Q: What chemical problem does this site on the bacterial large ribosomal subunit protein uL22 pose?

A: Its helices and loops set glutamates and lysines among hydrophobic side chains. A binder has to cover the greasy parts without stranding charged groups away from water and without partners. The structures and outcomes discussed here are all computed, not measured.

Q: The binder is a nanobody, and residues are numbered sequentially along each chain.

The target: MTVKAKTKNIGISVKKLRPYVNLIRGKKAVDALNMLSFMNSSPSETLIELIKSAMANAESSQYGVKEDLIISTIYADKSTTIRRWRARARGRAGTFNRPQSHIYVELKDENFIEGEE

The starting design: DVQLVESGGGLVQAGGSLRVSCAASGRLFGLLDMGWFRQAPGKEREFVAAIGSIGGKTYYADSVKGRFTISRDSAKNTVYLQMNSLKPEDTAVYYCAAALYASPRTLVRPSNYQYWGQGTQVTVSS

In silico complex, binder last:
């Protein structure tokens, strides 16, 4: 049993997210939050928010203990690139493609037992 | 990194009101769970109130429920503690604290908070 959170259409490419995702995979959630808090970047801040959301979901479901939650699954996938308007302006280029990602996380408490004493 | 600065402390008569503020710096402010603690002379630091980053849920110590209100102004990176119906036993140094994650089970523990302010004195005369 795991607890999940997902964030969609993040304006950060998978390539930029991947080093951060790989760094925190398998870590305790609290340790990952601490590590990310020192990185001072948009990818790290996005991941902090996602992990906090997953931990809040665990608390709402009465699943596990904060200190025991492990990031059992995490990955970033490329989302569909959406292009609505393209202005052709002399000497100025608008954003043509904004790469977007989906990030998925699962937290697991390996000590969680249904009906635990 | 995150720095917390309290202000607004002072001397007030019993039954009066006072608002203390905690200004936070740094990129993480909107992602931090925030709390107020207090410490009277000769006593251990005790939990007063907390407010979460996600959903803005608030928590209060039983001794202050109905009298104190915690709030957050994200535009100013500031957390407030409005203290009404003050009693002499509320006299203490009030500390602002922040955590990357504080749950209902741990929010009362000072050890759960990673960032602390220097404190502001609140004195309630009889």
């Amino acid at each position: 049993m795991t607890v999940k959170a997902k964030t969609k259409n993040i304006g950060i490419s998978v390539k930029k997210l991947r080093p951060y995702v790989n760094l925190i995979r398998g870590k305790k959630a609290v340790d990952a939050l601490n590590m990310l808090s020192f990185m001072n970047s948009s990818p790290s801040e996005t991941l902090i928010e996602l992990i906090k959301s997953a931990m809040a979901n665990a608390e709402s479901s009465q699943y596990g203990v904060k200190e025991d939650l492990i990031i059992s699954t995490i990955y970033a996938d490329k989302s569909t690139t959406i292009r609505r308007w393209r202005a052709r302006a002399r000497g100025r280029a608008g954003t043509f493609n904004r790469p977007q990602s989906h990030i998925y996380v699962e937290l697991k408490d390996e000590n969680f037992i249904e009906g635990e004493e | 990194d995150v720095q917390l600065v309290e202000s607004g402390g002072g001397l007030v008569q019993a039954g009066g009101s006072l608002r203390v503020s905690c200004a936070a710096s740094g990129r993480l402010f909107g992602l931090l769970d925030m709390g107020w603690f207090r410490q009277a002379p000769g006593k251990e630091r005790e939990f007063v109130a907390a407010i979460g980053s996600i959903g803005g849920k608030t928590y209060y110590a039983d001794s202050v429920k109905g009298r104190f209100t915690i709030s957050r102004d994200s535009a100013k990176n500031t957390v407030y503690l409005q203290m009404n119906s003050l009693k002499p036993e509320d006299t203490a140094v009030y500390y602002c604290a922040a955590a990357l994650y504080a749950s209902p089970r741990t929010l009362v523990r000072p050890s759960n908070y990673q960032y602390w302010g220097q404190g502001t004195q609140v004195t309630v005369s009889s």

How do they meet?

A: In CDR1, the binder's Arg27 forms a salt bridge with target Glu45, and its Leu31 lies against target Glu45, Ile48 and Glu49. Binder Asp33, Ser53 and Ile54 gather around target Lys52. In CDR3, Leu100 covers target Leu33, Asn34 and Ser37, while Tyr101 reaches target Met55, Glu59 and Lys66.

Q: Suppose Arg27→Glu/Leu31→Asp are introduced into CDR1. What happens to binding?

A: It is predicted to weaken sharply, and no reliable pose emerges. Both acids would face the target's Glu45, replacing a salt bridge and a hydrophobic contact. Repulsion is a plausible cause, though the two substitutions cannot be separated. The starting sequence remains the working design.

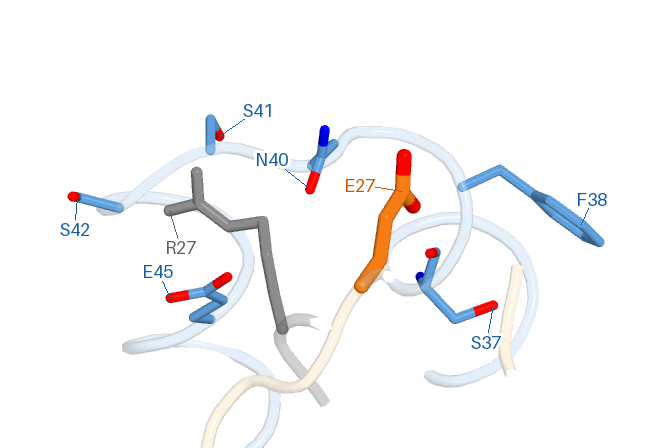
Arg27→Glu in the variant laid onto the earlier pose, near target Asn40, Ser41 and Glu45, with the old side chain gray, the new one orange and target residues blue. Only one of the repeated predictions is pictured each time, with dashes for its possible hydrogen bonds; the text follows the consensus of the predictions, so the two can differ.

Q: How would you characterise the impact of Leu28→Ile/Gly30→Arg on the bound state?

A: The bound state is predicted to be stabilised. Ile28 rests on target Ser37, as leucine does. Gly30 has no steady contact, whereas Arg30 extends from CDR1 to form a salt bridge with target Glu49. That new pairing is the likelier contributor, but neither substitution is tested alone. Both enter the working design.

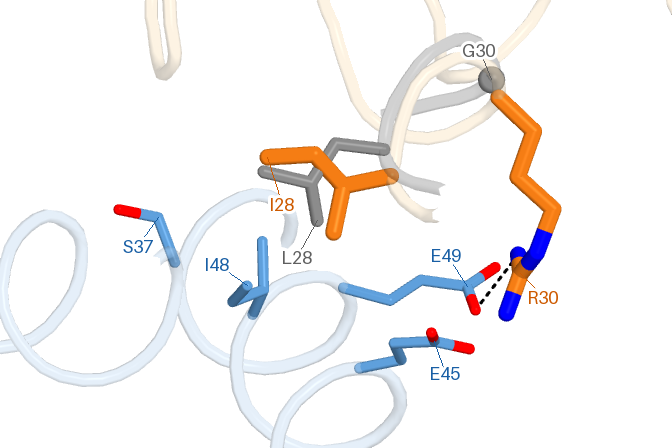
Leu28→Ile/Gly30→Arg beside target Ser37, Glu45, Ile48 and Glu49.

Q: How does Asn112→Glu change affinity for the target?

A: It raises the predicted affinity. This CDR3 position trades a hydrogen bond to target Lys66 for a salt bridge. Adding charge attraction to an existing polar contact apparently outweighs the loss of packing between binder Ser103 and target Glu59. Glu112 is carried forward.

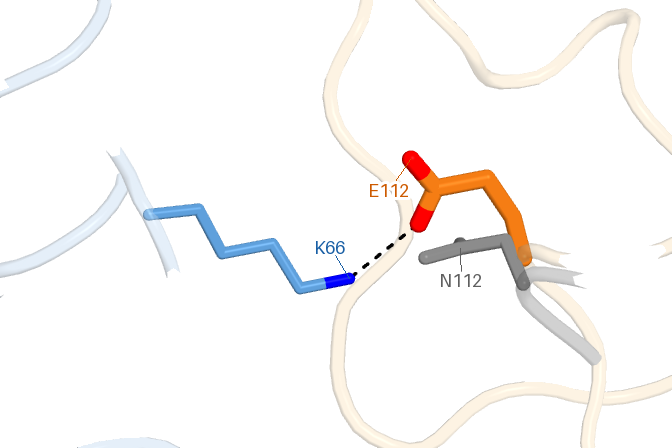
Asn112→Glu beside target Lys66.

Q: Ser103→Arg: keep or toss?

A: Toss; predicted binding is far worse, and the variant finds no convincing placement. Ser103, in CDR3, hydrogen-bonds to target Glu59. Arginine might seem a natural partner for that acid, but it may be too bulky here, and it could bring positive charge near target Lys66.

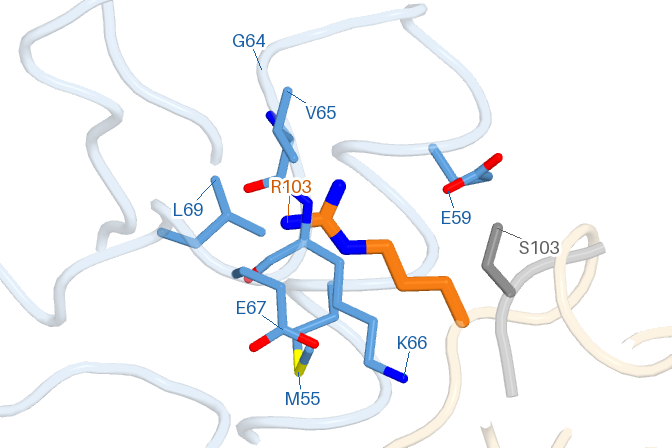
Ser103→Arg laid onto the earlier pose, near target Met55, Glu59 and Lys66.

Q: I need a binder at least as good as the working design. Does Tyr101→Thr clear that bar?

A: No, it is predicted to fall far short. The tyrosine lies across target Met55, Ala56 and Lys66. Threonine keeps the backbone hydrogen bond to Lys66 but touches target Val30 and Leu33 instead. Binder Leu31 and Ser53 also lose their hydrogen bonds to target Lys52, and Ile28 leaves target Ser37. The ring probably helps seat the whole interface.

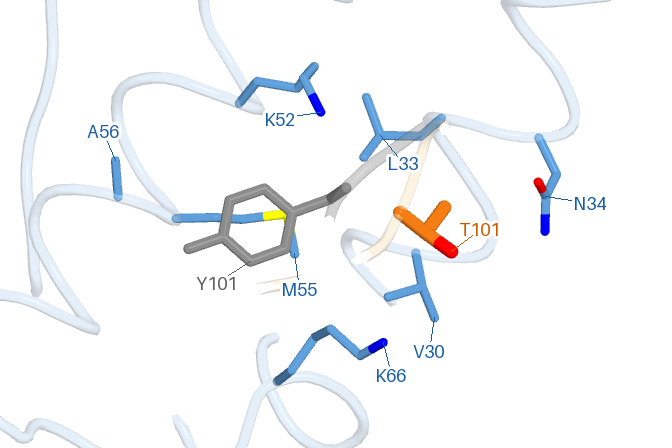
Tyr101→Thr among target Val30, Leu33, Met55, Ala56 and Lys66.

Q: Does Arg27→Tyr/Leu100→Asn make the binder stick better?

A: No, predicted binding is much worse, with no dependable pose. Tyrosine cannot reproduce Arg27's salt bridge to target Glu45, and asparagine puts a polar amide where Leu100 covers target Leu33. Either loss could be responsible, and neither substitution stays.

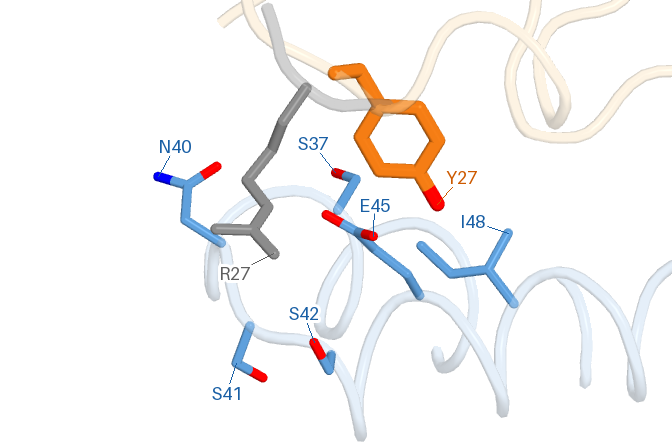
Arg27→Tyr laid onto the earlier pose, near target Asn40, Ser41 and Glu45.

Q: Suppose Ile54→Val goes into CDR2. What follows?

A: Probably little change in predicted binding. Isoleucine leans on target Lys52, while valine, one carbon smaller, only grazes it. That bit of packing seems to contribute little. The working design keeps Ile54.

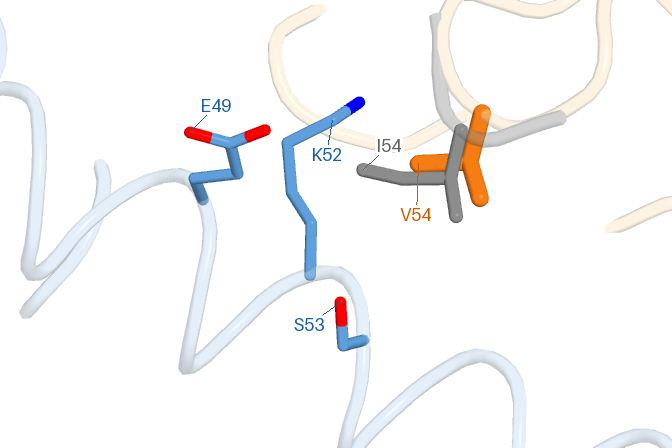
Ile54→Val beside target Glu49, Lys52 and Ser53.

Q: What do Ile28→Gln/Leu31→Phe do to the bound state?

A: They strongly destabilise it in the model. Gln28 swaps packing on target Ser37 for a hydrogen bond to target Asn40. Phe31 keeps target Glu45 and Ile48 but loses Glu49. Binder Arg27 shifts toward target Phe38, giving up its packing on Asn40, Ser41 and Glu45. Binder Arg30 gains a bridge to Glu45 and Ile54 reaches Glu49, yet the rearranged loop seems to fit less well. Both are dropped.

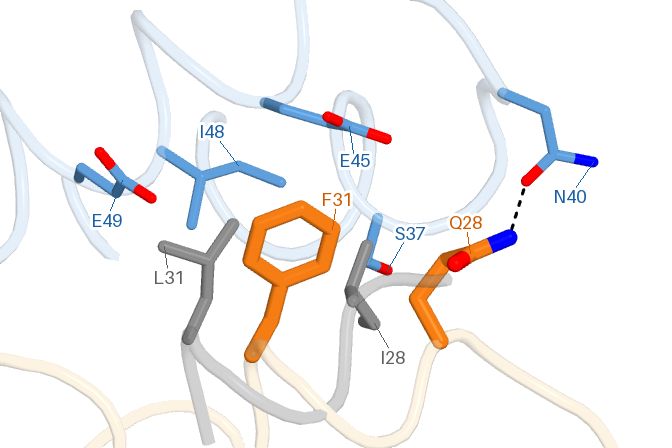
Ile28→Gln/Leu31→Phe near target Ser37, Asn40, Glu45, Ile48 and Glu49.

Q: How does Gly55→Asn/Tyr101→Phe change affinity?

A: Predicted affinity goes up. Position 55, in CDR2, makes no steady target contact before or after. Phe101 retains the tyrosine's contacts with target Met55, Ala56 and Lys66 and adds packing on Lys52 and Glu59, while binder Arg105 gains a hydrogen bond to the backbone of target Gly64. Without its hydroxyl the ring may settle more snugly, although an indirect effect of Asn55 is possible. Both join the working design.

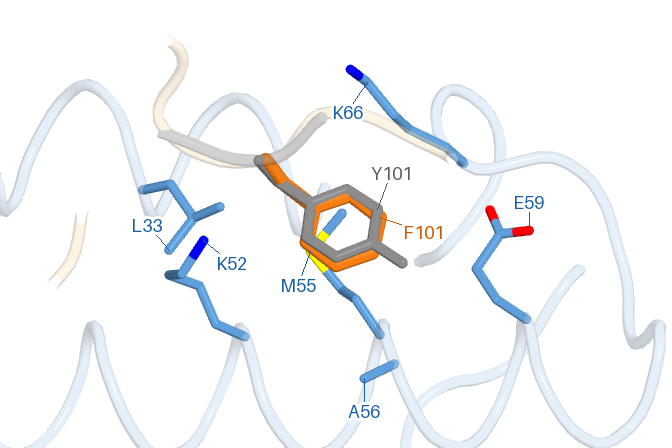
Tyr101→Phe among target Lys52, Met55, Ala56, Glu59 and Lys66.

Q: Phe101→Tyr/Glu112→Gly: keep or toss?

A: Toss; predicted binding drops steeply. Tyrosine hydrogen-bonds to the backbone of target Met55 but loses packing on Ala56 and Glu59, and binder Arg105 lets go of target Gly64. Glycine removes the salt bridge to target Lys66, along with a like-charge approach to target Glu67. The result fits the earlier gain from Glu112, but this pair cannot apportion the loss.

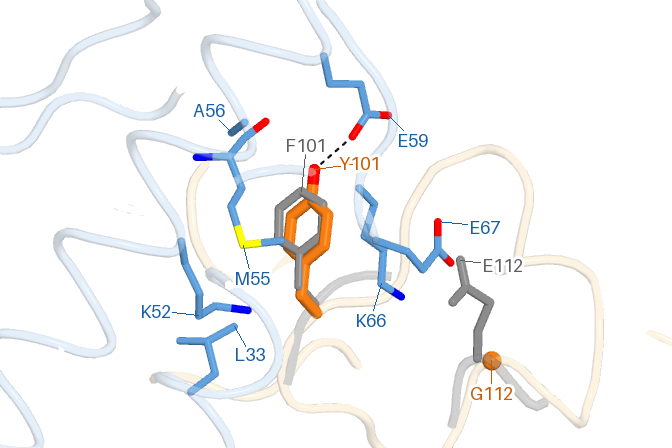
Phe101→Tyr/Glu112→Gly near target Met55, Ala56, Glu59, Lys66 and Glu67.

Q: Does Arg27→Asn/Leu31→Asn at least match the working design?

A: No, it is predicted to bind far more weakly. Asn27 touches only target Asn40, losing Ser41 and the Glu45 salt bridge. Asn31 keeps target Ile48 and its backbone bond to Lys52 but loses both glutamates. The binder's Arg105 bond disappears too. Neither substitution adds negative charge, which suggests that avoiding repulsion is not enough here.

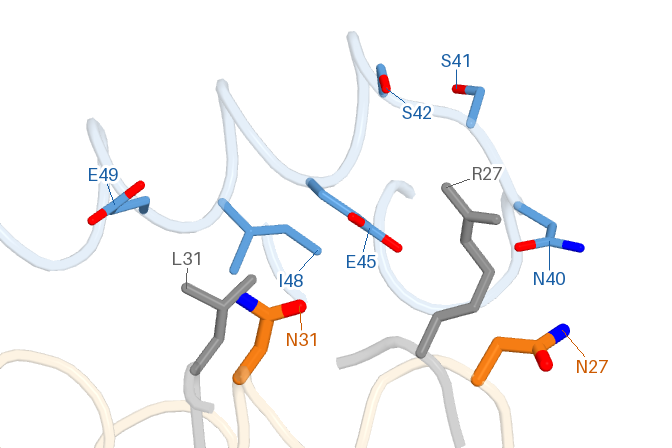
Arg27→Asn/Leu31→Asn near target Asn40, Ser41, Glu45, Ile48 and Glu49.

Q: Would Arg27→Tyr/Leu31→Asp give a tighter grip?

A: No, the prediction is much weaker binding and no trustworthy pose. The bridge to target Glu45 is removed, and a carboxylate replaces the leucine lying between target Glu45 and Glu49. Lost attraction and added repulsion probably compound each other, so the pair is set aside.

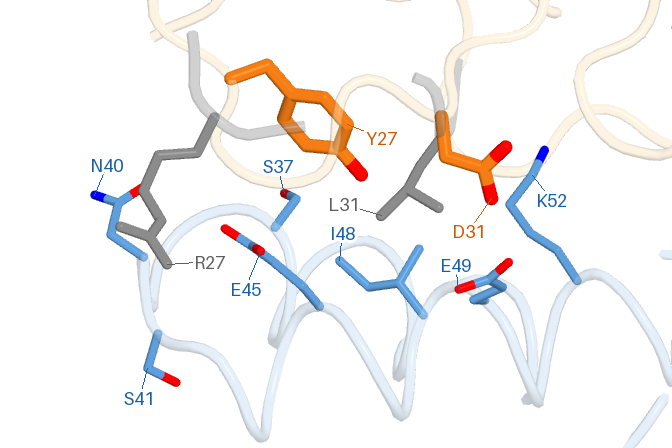
Arg27→Tyr/Leu31→Asp laid onto the earlier pose, near target Asn40, Glu45, Ile48 and Glu49.

Q: Suppose Ala102→Leu is introduced into CDR3. What happens?

A: Binding is expected to stay about the same. Alanine just brushes target Lys66, and leucine makes no steady contact, so the added bulk probably points away from the interface. Binder Gln114 picks up a hydrogen bond to target Asn34 without evident benefit. Ala102 stays.

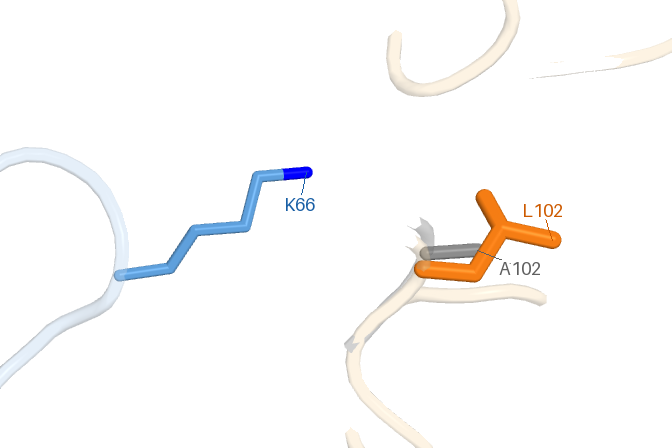
Ala102→Leu beside target Lys66.

Q: How would you describe the bound state with Leu31→Gln/Phe101→Met?

A: It is computed to be greatly destabilised. Gln31 loses packing on target Glu45 and Glu49, and Met101 packs only against target Lys52 and Met55. Both backbone hydrogen bonds survive, but binder Arg30 loses target Glu49 and Arg105 loses target Gly64. A polar amide and a flexible chain seem poor replacements for the leucine and the flat ring. Neither is kept.

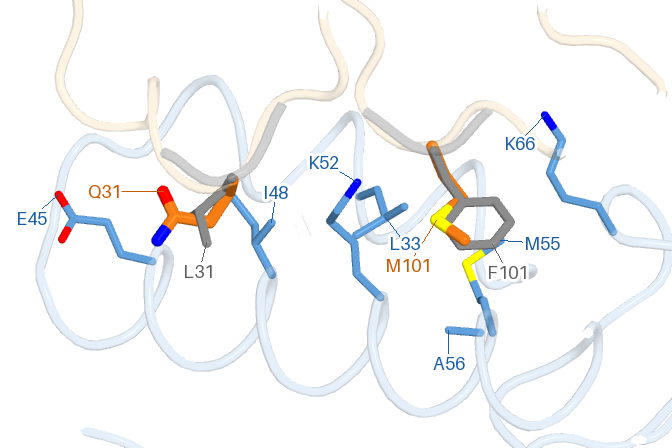
Leu31→Gln/Phe101→Met near target Glu45, Ile48, Lys52, Met55 and Ala56.

Q: What does Ile28→Arg/Ala102→Thr do to affinity?

A: It lowers the predicted affinity greatly. Ile28 only skims the target, whereas Arg28 bridges to target Glu45 and hydrogen-bonds to Ser44 and the Met39 backbone. However, binder Arg27 loses its own Glu45 bridge and its packing on Ser41 and Glu45. Thr102 makes no steady contact. The new arginine appears to displace its neighbour, though threonine's share is unknown. The working design is unchanged.

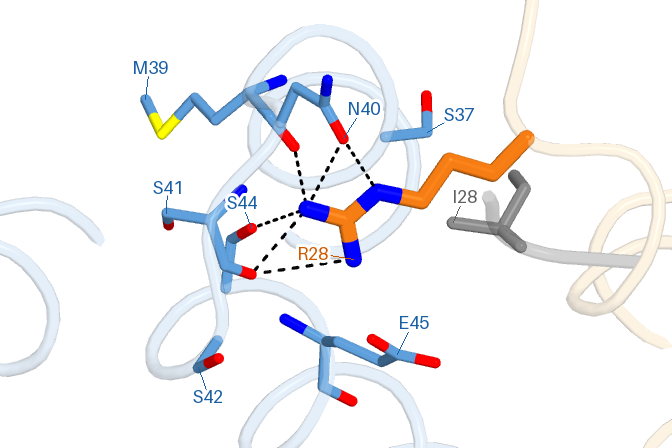
Ile28→Arg near target Met39, Ser41, Ser44 and Glu45.

Q: Phe101→Gly/Ser103→Leu: keep or toss?

A: Toss; binding is predicted to be far poorer. Gly101 retains only the backbone bond to target Lys66. Leu103 gives up serine's hydrogen bond to target Glu59 and packs against Met55, Glu59 and Lys66. Binder Arg105 trades target Gly64 for a backbone hydrogen bond with Glu59, and Leu100 slips off target Ser37. Leucine covers some of the ring's former ground, apparently too little to compensate.

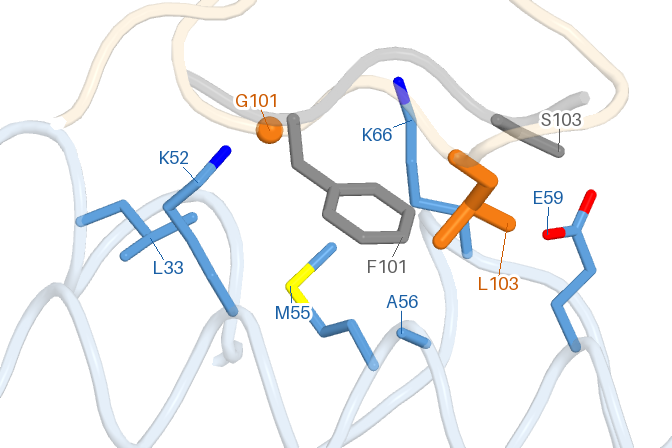
Phe101→Gly/Ser103→Leu near target Lys52, Met55, Ala56, Glu59 and Lys66.

Q: Which design comes out best overall?

A: The one carrying Leu28→Ile/Gly30→Arg/Gly55→Asn/Tyr101→Phe/Asn112→Glu. It is predicted to bind far better than the start, with a confidently modelled interface.

Its sequence: DVQLVESGGGLVQAGGSLRVSCAASGRIFRLLDMGWFRQAPGKEREFVAAIGSINGKTYYADSVKGRFTISRDSAKNTVYLQMNSLKPEDTAVYYCAAALFASPRTLVRPSEYQYWGQGTQVTVSS

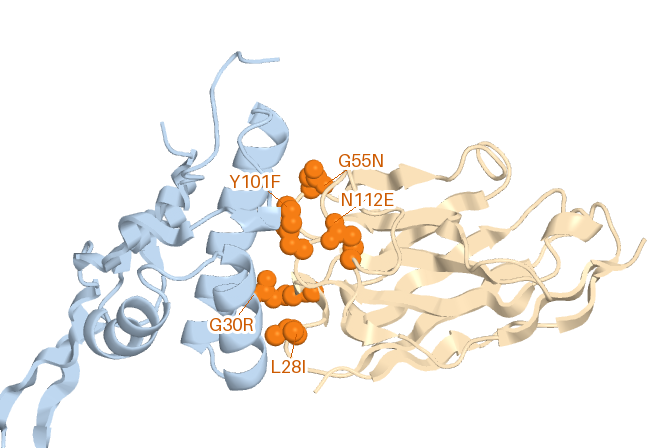
The whole final complex, with the target pale blue, the binder pale orange and side chains that differ from the start as orange spheres.

Q: What does this target want from a binder?

A: The predictions favor hydrophobic packing flanked by matched charges. In CDR1, that means Arg27 and Arg30 facing target Glu45 and Glu49, with Leu31 over target Ile48, although these positions only ever change alongside others. Binder Asp33 and Ser53 supply polar partners for target Lys52 but are never varied.

In CDR3, they favor Leu100 against target Leu33, an aromatic ring at 101 across target Met55 and Ala56, and a glutamate at 112 for target Lys66. Phenylalanine is the ring in the best design, where a small Ser103 and a charged Arg105 engage target Glu59. Binder positions 54 and 102 tolerate the aliphatic swaps tried.

The predictions argue against acids facing the target's glutamates, removing the charge at 27, polar side chains at 31, losing the ring at 101, bulk at 103, and new contacts that come at the expense of established ones.